The starting design is a 126-residue nanobody (VHH) modelled against a DUF7660 family protein from an unclassified Paenibacillus, possibly one domain of it.

Target sequence: MGKPNDLIDHIKTKEDFIQFVSLLRDNLAHKPEEWENRALADYFDAIESWMQDMDGFYQNQNKETPADASWQLFASILMAAKYYE

Starting nanobody: QVQLQESGGGLVAAGGSLRLSCAASGNSIIYYNMGWYRQAPGKERELVASIIVLGYTNYADSVKGRFTISRDNAKNTVYLAMASLKPEDTAVYYCAAIHWADASSYELRESDYDYWGQGTQVTVSS

Residues are numbered sequentially along each chain, not by an antibody scheme. All three binding loops reach the largely helical target. In CDR1, Tyr31 rests on the target's Leu23 and Asp26. In CDR2, Val53 and Leu54 meet its Leu7, and Tyr56 its His10. In CDR3, Trp100 lies against its Leu7, Leu23 and Asn27, while His99 and Asp102 make polar contacts nearby.

The structures and their effects on binding are computed, and none has been tested experimentally. Each round changes the nanobody, starting from the best design so far and being compared with it.

## Round 1: positions 54 and 105

Leucine 54 changes to glutamate and serine 105 to phenylalanine. Leu54 packs against the target's Leu7, Asp16 and Gln19, while Ser105 only grazes Gly2. The pair is expected to hurt, and no reliable pose emerges. A negative charge near Asp16 may be unwelcome, but either change could be responsible.

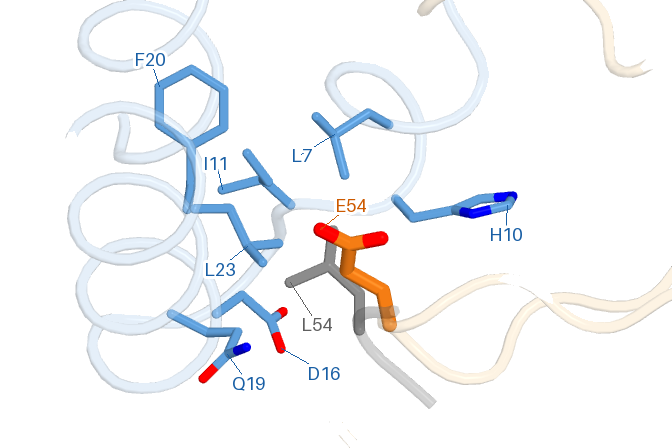
Leucine 54 to glutamate, with the old side chain gray, the new one orange, and target residues including Leu7, Asp16 and Gln19 blue. Throughout, dashed lines are the polar contacts of just the one model drawn; a bond that most other predictions lack is treated as absent in the text.

## Round 2: positions 99 and 100

Histidine 99 becomes leucine and tryptophan 100 becomes threonine. His99 hydrogen-bonds to the target's Asp26 and touches His30; Trp100 covers Leu7, Leu23 and Asn27. This is expected to hurt. The pose becomes uncertain, plausibly because a hydrogen-bonding group and a broad ring disappear together.

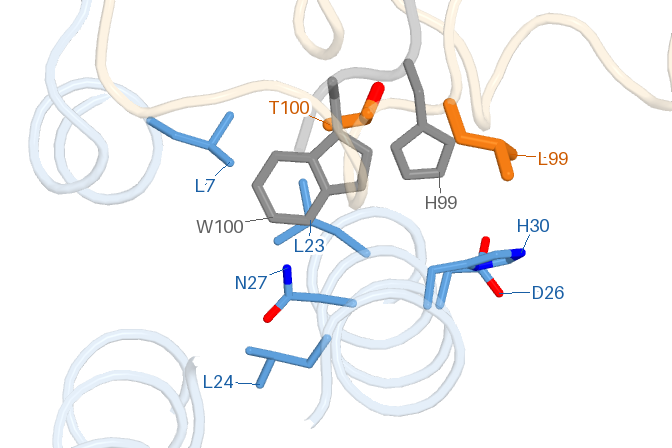
Histidine 99 to leucine and tryptophan 100 to threonine, near the target's Leu7, Leu23, Asp26 and His30.

## Round 3: position 53

Valine 53, which sits against the target's Leu7 and Leu23, changes to glycine. Removing the side chain is expected to hurt, and the model cannot place the nanobody confidently. Glycine probably leaves a hydrophobic gap and loosens the loop.

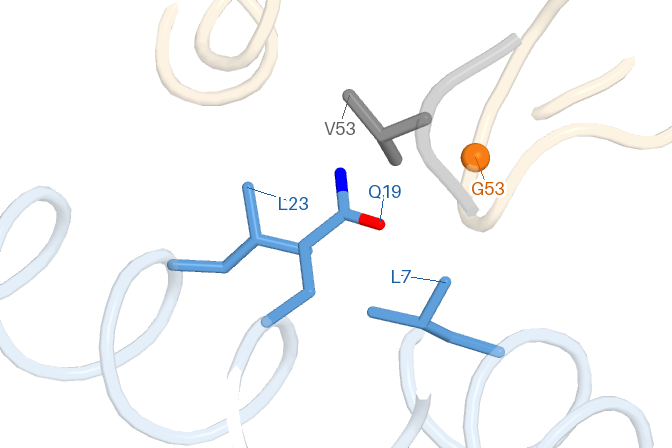
Valine 53 to glycine, laid onto the earlier pose, with the target's Leu7, Gln19 and Leu23.

## Round 4: positions 54 and 99

Leucine 54 goes to serine and histidine 99 to arginine, replacing residues that contact the target's Leu7, Asp16 and Gln19, and its Asp26 and His30, respectively. Together they are expected to hurt. No dependable pose results; serine offers little hydrophobic surface, but its effect cannot be separated from arginine's.

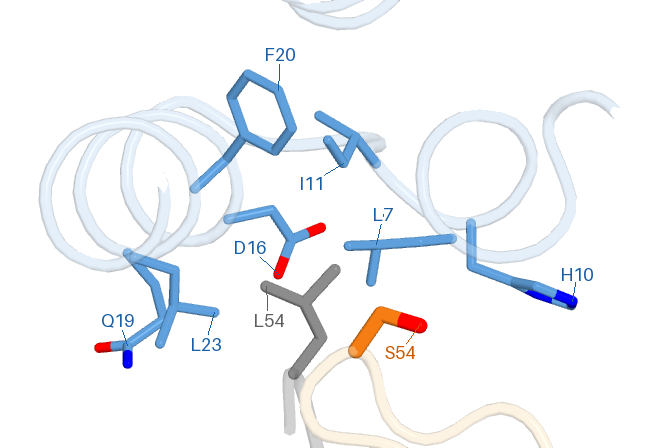
Leucine 54 to serine, among the target's Leu7, Asp16, Gln19 and Phe20.

## Round 5: position 30

Isoleucine 30, which brushes the target's Gln19 and Leu23, becomes asparagine. Little difference is expected, and Ile30 stays. Asn30 skims the same residues, suggesting that neither side chain contributes much.

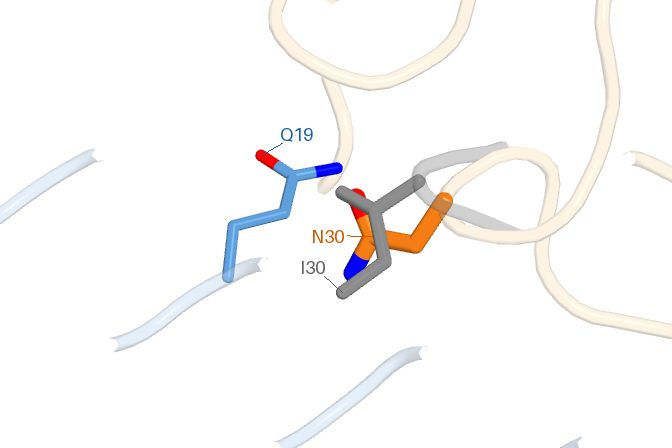
Isoleucine 30 to asparagine, beside the target's Gln19.

## Round 6: positions 30 and 31

Isoleucine 30 changes to leucine and tyrosine 31 to serine. Ile30 lies at the edge of the target's Gln19 and Leu23, while Tyr31 leans on Leu23 and Asp26. Predicted binding is about the same, and neither change is kept. The pose is uncertain, so this is weak evidence that Tyr31 is dispensable.

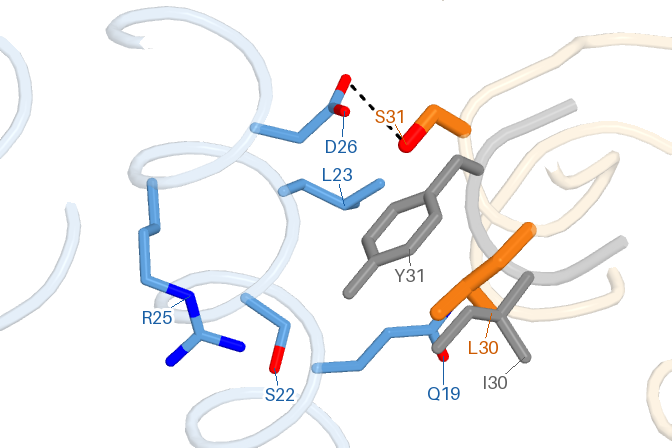
Isoleucine 30 to leucine and tyrosine 31 to serine, near the target's Gln19, Leu23 and Asp26.

## Round 7: position 53

Valine 53, in contact with the target's Leu7 and Leu23, changes to histidine. The swap is expected to hurt and yields no trustworthy pose. Taken with glycine, this suggests that the spot suits a compact hydrophobic side chain.

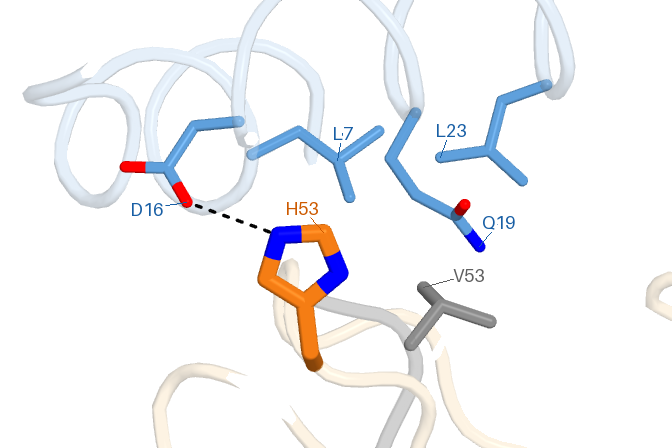
Valine 53 to histidine, with the target's Leu7, Gln19 and Leu23.

## Round 8: position 102

Aspartate 102, which forms a salt bridge with the target's Lys31, changes to glutamate. The longer side chain is expected to help and is carried forward.

Glu102 lies near the target's like-charged Glu34, which does not explain a gain, but the whole pose shifts. Ile52 and Leu54 now pack against the target's His10, and Val53 makes a backbone hydrogen bond with Gln19. Meanwhile, His99 leaves Asp26 and His30, and Tyr56 loses its hydrogen bond to the His10 backbone. The benefit may come from this reseating.

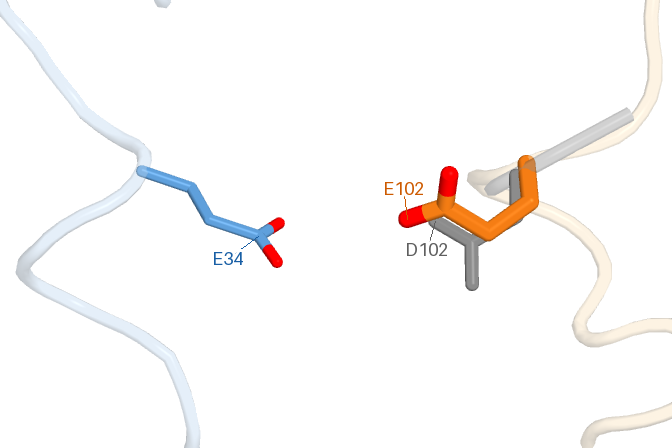
Aspartate 102 to glutamate near the target's Glu34, with the old binder laid onto the new pose.

## Round 9: positions 30 and 99

Isoleucine 30 becomes tyrosine and histidine 99 becomes aspartate. In the current pose they only graze the target's Leu23 and Asn27, respectively. The combination is expected to help, and both are kept. Tyr30 packs against the target's Gln19 and Leu23 and hydrogen-bonds to Ser22, while Asp99 forms a salt bridge with Lys31. Either or both could supply the gain.

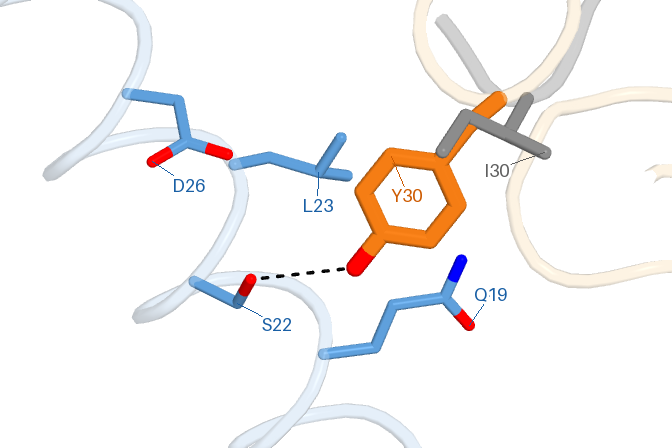
Isoleucine 30 to tyrosine, beside the target's Gln19, Ser22 and Leu23.

## Round 10: position 56

Tyrosine 56 changes to histidine. The tyrosine rests on the target's His10 and Asp16 and hydrogen-bonds to the latter. Histidine is expected to hurt. It retains only the His10 contact, probably because it is too short to reach Asp16.

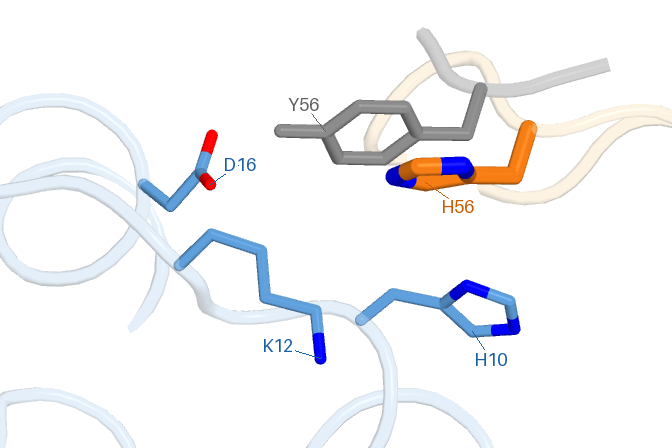
Tyrosine 56 to histidine, with the target's His10, Lys12 and Asp16.

## Round 11: positions 100 and 105

Tryptophan 100 goes to tyrosine and serine 105 to aspartate. Trp100 now nestles among the target's Leu7, Phe20, Leu23, Leu24 and Met79, with a backbone hydrogen bond to Asn5; Ser105 brushes Asp6. These changes are expected to hurt badly.

Tyr100 keeps Leu7 and Leu23 and hydrogen-bonds to the Leu23 backbone, but loses the other contacts, and Ala101 also lets go of Asn5. Asp105 still only brushes Asp6, so suspicion falls on position 100.

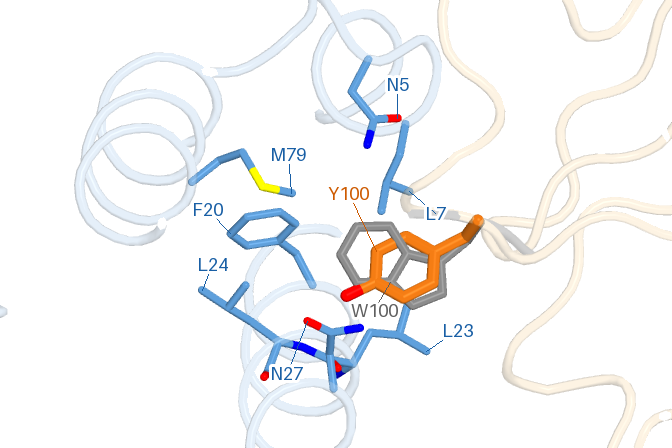
Tryptophan 100 to tyrosine, among the target's Leu7, Phe20, Leu23, Leu24 and Met79.

## Round 12: positions 30 and 52

Tyrosine 30 changes to asparagine and isoleucine 52 to valine. Tyr30 contacts the target's Gln19, Ser22 and Leu23, and Ile52 touches His10. The expectation is that this hurts. Val52 meets both Leu7 and His10, but Asn30 merely skims Leu23, while Val53 loses its bond to Gln19 and Leu54 its contact with Ile11. Losing the tyrosine is a plausible cause, though it is not isolated here.

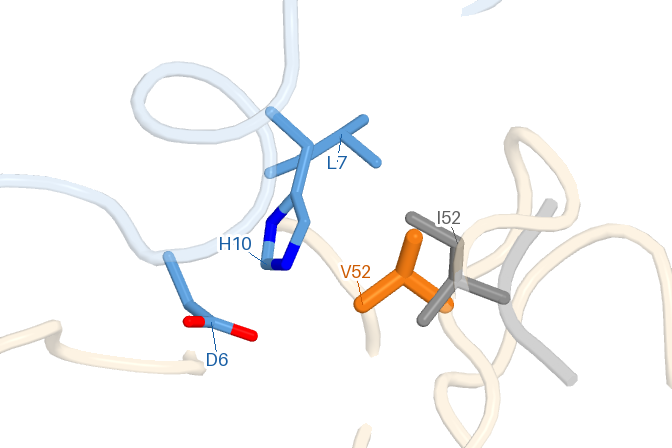
Isoleucine 52 to valine, near the target's Asp6, Leu7 and His10.

## Round 13: position 100

Tryptophan 100, seated among the target's Leu7, Phe20, Leu23, Leu24 and Met79, changes to tyrosine on its own. This is expected to hurt severely. Tyr100 touches only Leu7 and Leu23, and the backbone bonds from positions 100 and 101 to Asn5 vanish. This change could therefore account for round 11: the smaller, more polar ring apparently cannot fill the hydrophobic pocket.

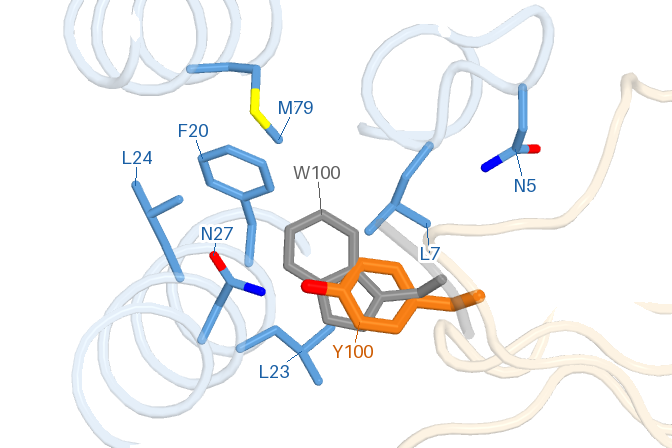
Tryptophan 100 to tyrosine, with the target's Asn5, Phe20, Leu24 and Met79.

## Round 14: position 106

Tyrosine 106, which now has no consistent contact with the target, becomes glycine. The change is expected to help and joins the best design so far. Gly106 only grazes the target's Asp6 and Asp9, so contacts do not explain the gain. Shedding an idle, bulky ring may let CDR3 settle.

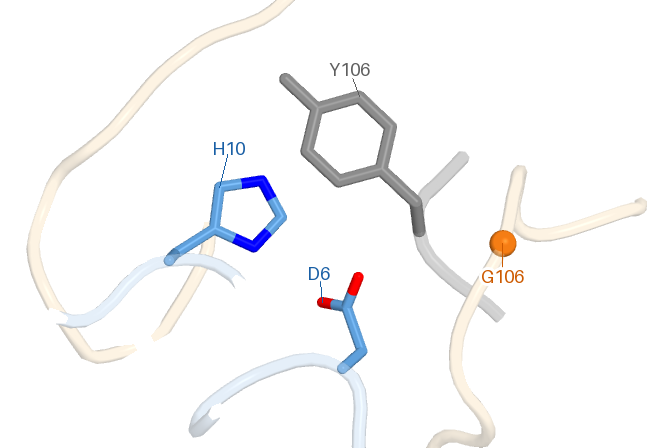
Tyrosine 106 to glycine, near the target's Asp6 and His10.

## Round 15: position 56

Tyrosine 56 changes to tryptophan. Tyr56 lies against the target's His10, Lys12 and Asp16, hydrogen-bonding to Asp16. The larger ring is expected to hurt. Trp56 holds only His10; elsewhere, Tyr30 loses its bond to the target's Ser22 and Tyr31 its contact with His30. Like histidine, tryptophan seems unable to replace a well-placed hydroxyl.

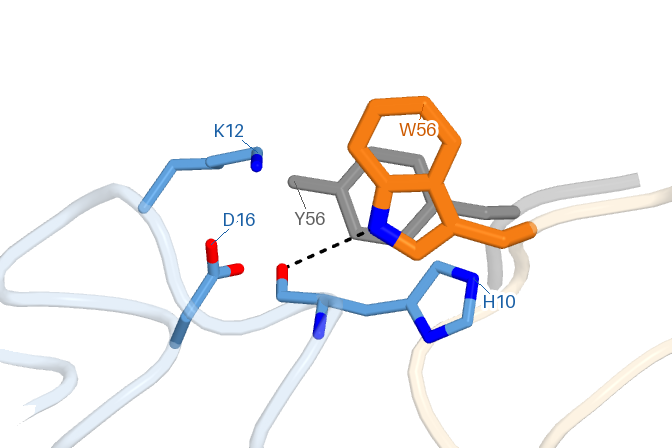
Tyrosine 56 to tryptophan, beside the target's His10, Lys12 and Asp16.

## Round 16: position 30

Tyrosine 30, which packs against the target's Leu23 and hydrogen-bonds to Ser22, changes to phenylalanine. Removing just the hydroxyl is expected to hurt greatly. Phe30 keeps Leu23 but cannot bond to Ser22, while Tyr31 slips off the target's His30 and Tyr56 stops packing against Asp16. The hydroxyl may steady the wider interface.

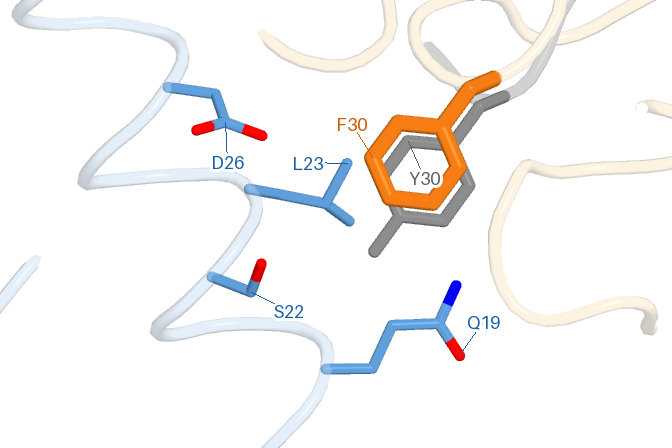
Tyrosine 30 to phenylalanine, with the target's Gln19, Ser22 and Leu23.

## Round 17: positions 54 and 100

Leucine 54 becomes phenylalanine and tryptophan 100 becomes leucine. Leu54 touches the target's Leu7, His10, Ile11, Asp16 and Gln19, while Trp100 contacts Asn5 and fills the hydrophobic pocket. The pair is expected to hurt badly, and no credible pose remains. Given the results with tyrosine, losing tryptophan is the likelier cause.

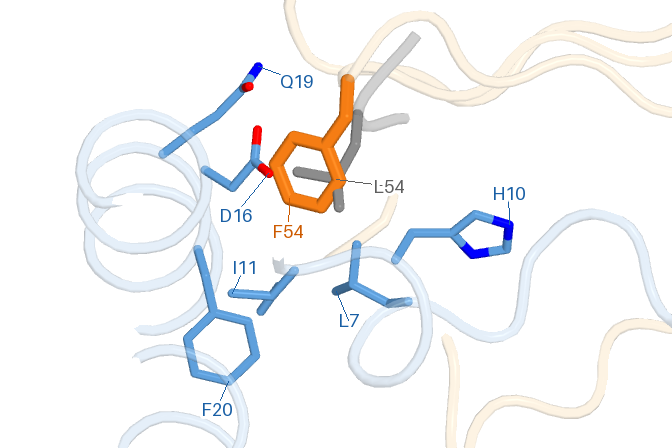
Leucine 54 to phenylalanine, among the target's Leu7, His10, Ile11 and Phe20.

## Round 18: positions 54 and 106

Leucine 54 changes to phenylalanine and glycine 106 to leucine. Leu54 sits among the target's Leu7, His10, Ile11, Asp16 and Gln19, and Gly106 skims Asp6 and Asp9. Together the changes are expected to help, and both are kept.

Phe54 retains leucine's contacts and also reaches the target's Phe20, while Leu106 packs against His10. Tyr30, Trp100 and Ala103 gain contacts with Gln19, Asn27 and Lys3, respectively, although Trp100 stops packing against Asn5 and CDR3 gives up some backbone bonds to Pro4 and Asp6. Fuller packing probably explains the gain, but neither change can be credited alone. The result also points to Leu100 as the problem in round 17.

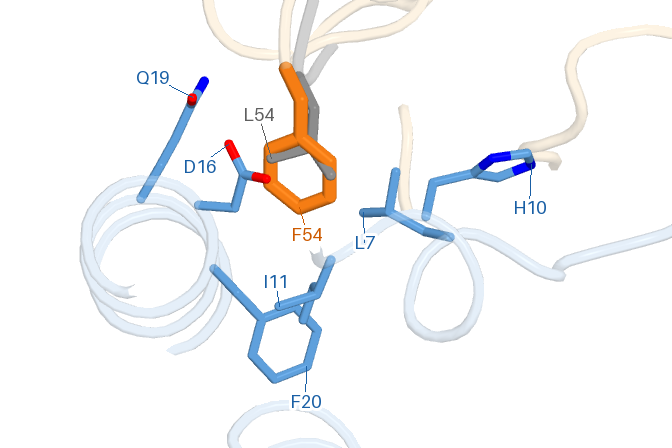
Leucine 54 to phenylalanine, with the target's Leu7, Asp16, Gln19 and Phe20.

## What the target wants

The best design overall comes from round 18 and carries Tyr30, Phe54, Asp99, Glu102 and Leu106. It has a confidently modelled interface and is predicted to bind far better than the start.

Final nanobody: QVQLQESGGGLVAAGGSLRLSCAASGNSIYYYNMGWYRQAPGKERELVASIIVFGYTNYADSVKGRFTISRDNAKNTVYLAMASLKPEDTAVYYCAAIDWAEASSLELRESDYDYWGQGTQVTVSS

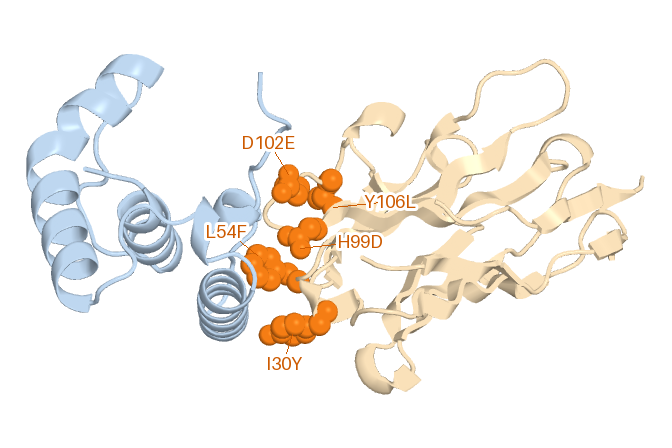
The final complex, with the target pale blue, the binder pale orange and the side chains that differ from the start as orange spheres.

The predictions favor a hydrophobic center, with the binder's Trp100 against the target's Leu7, Phe20, Leu23, Leu24 and Met79. Beside it belong a compact valine at 53 and a larger hydrophobic residue at 54, leucine or phenylalanine. Tyrosines at 30 and 56 supply both packing and hydroxyls that reach the target's Ser22 and Asp16.

Around the edge, they favor acidic residues at 99 and 102, both of which pair with the target's Lys31 in the final model. Position 106 fares better as glycine than as tyrosine, and accepts leucine alongside Phe54. CDR3 also holds the target's N-terminal loop, largely through backbone hydrogen bonds.

The predictions argue against shrinking Trp100, replacing the tyrosine at 30 or 56, and putting glycine or histidine at 53. Polar residues at 54 also look unpromising, though they appear only alongside other changes.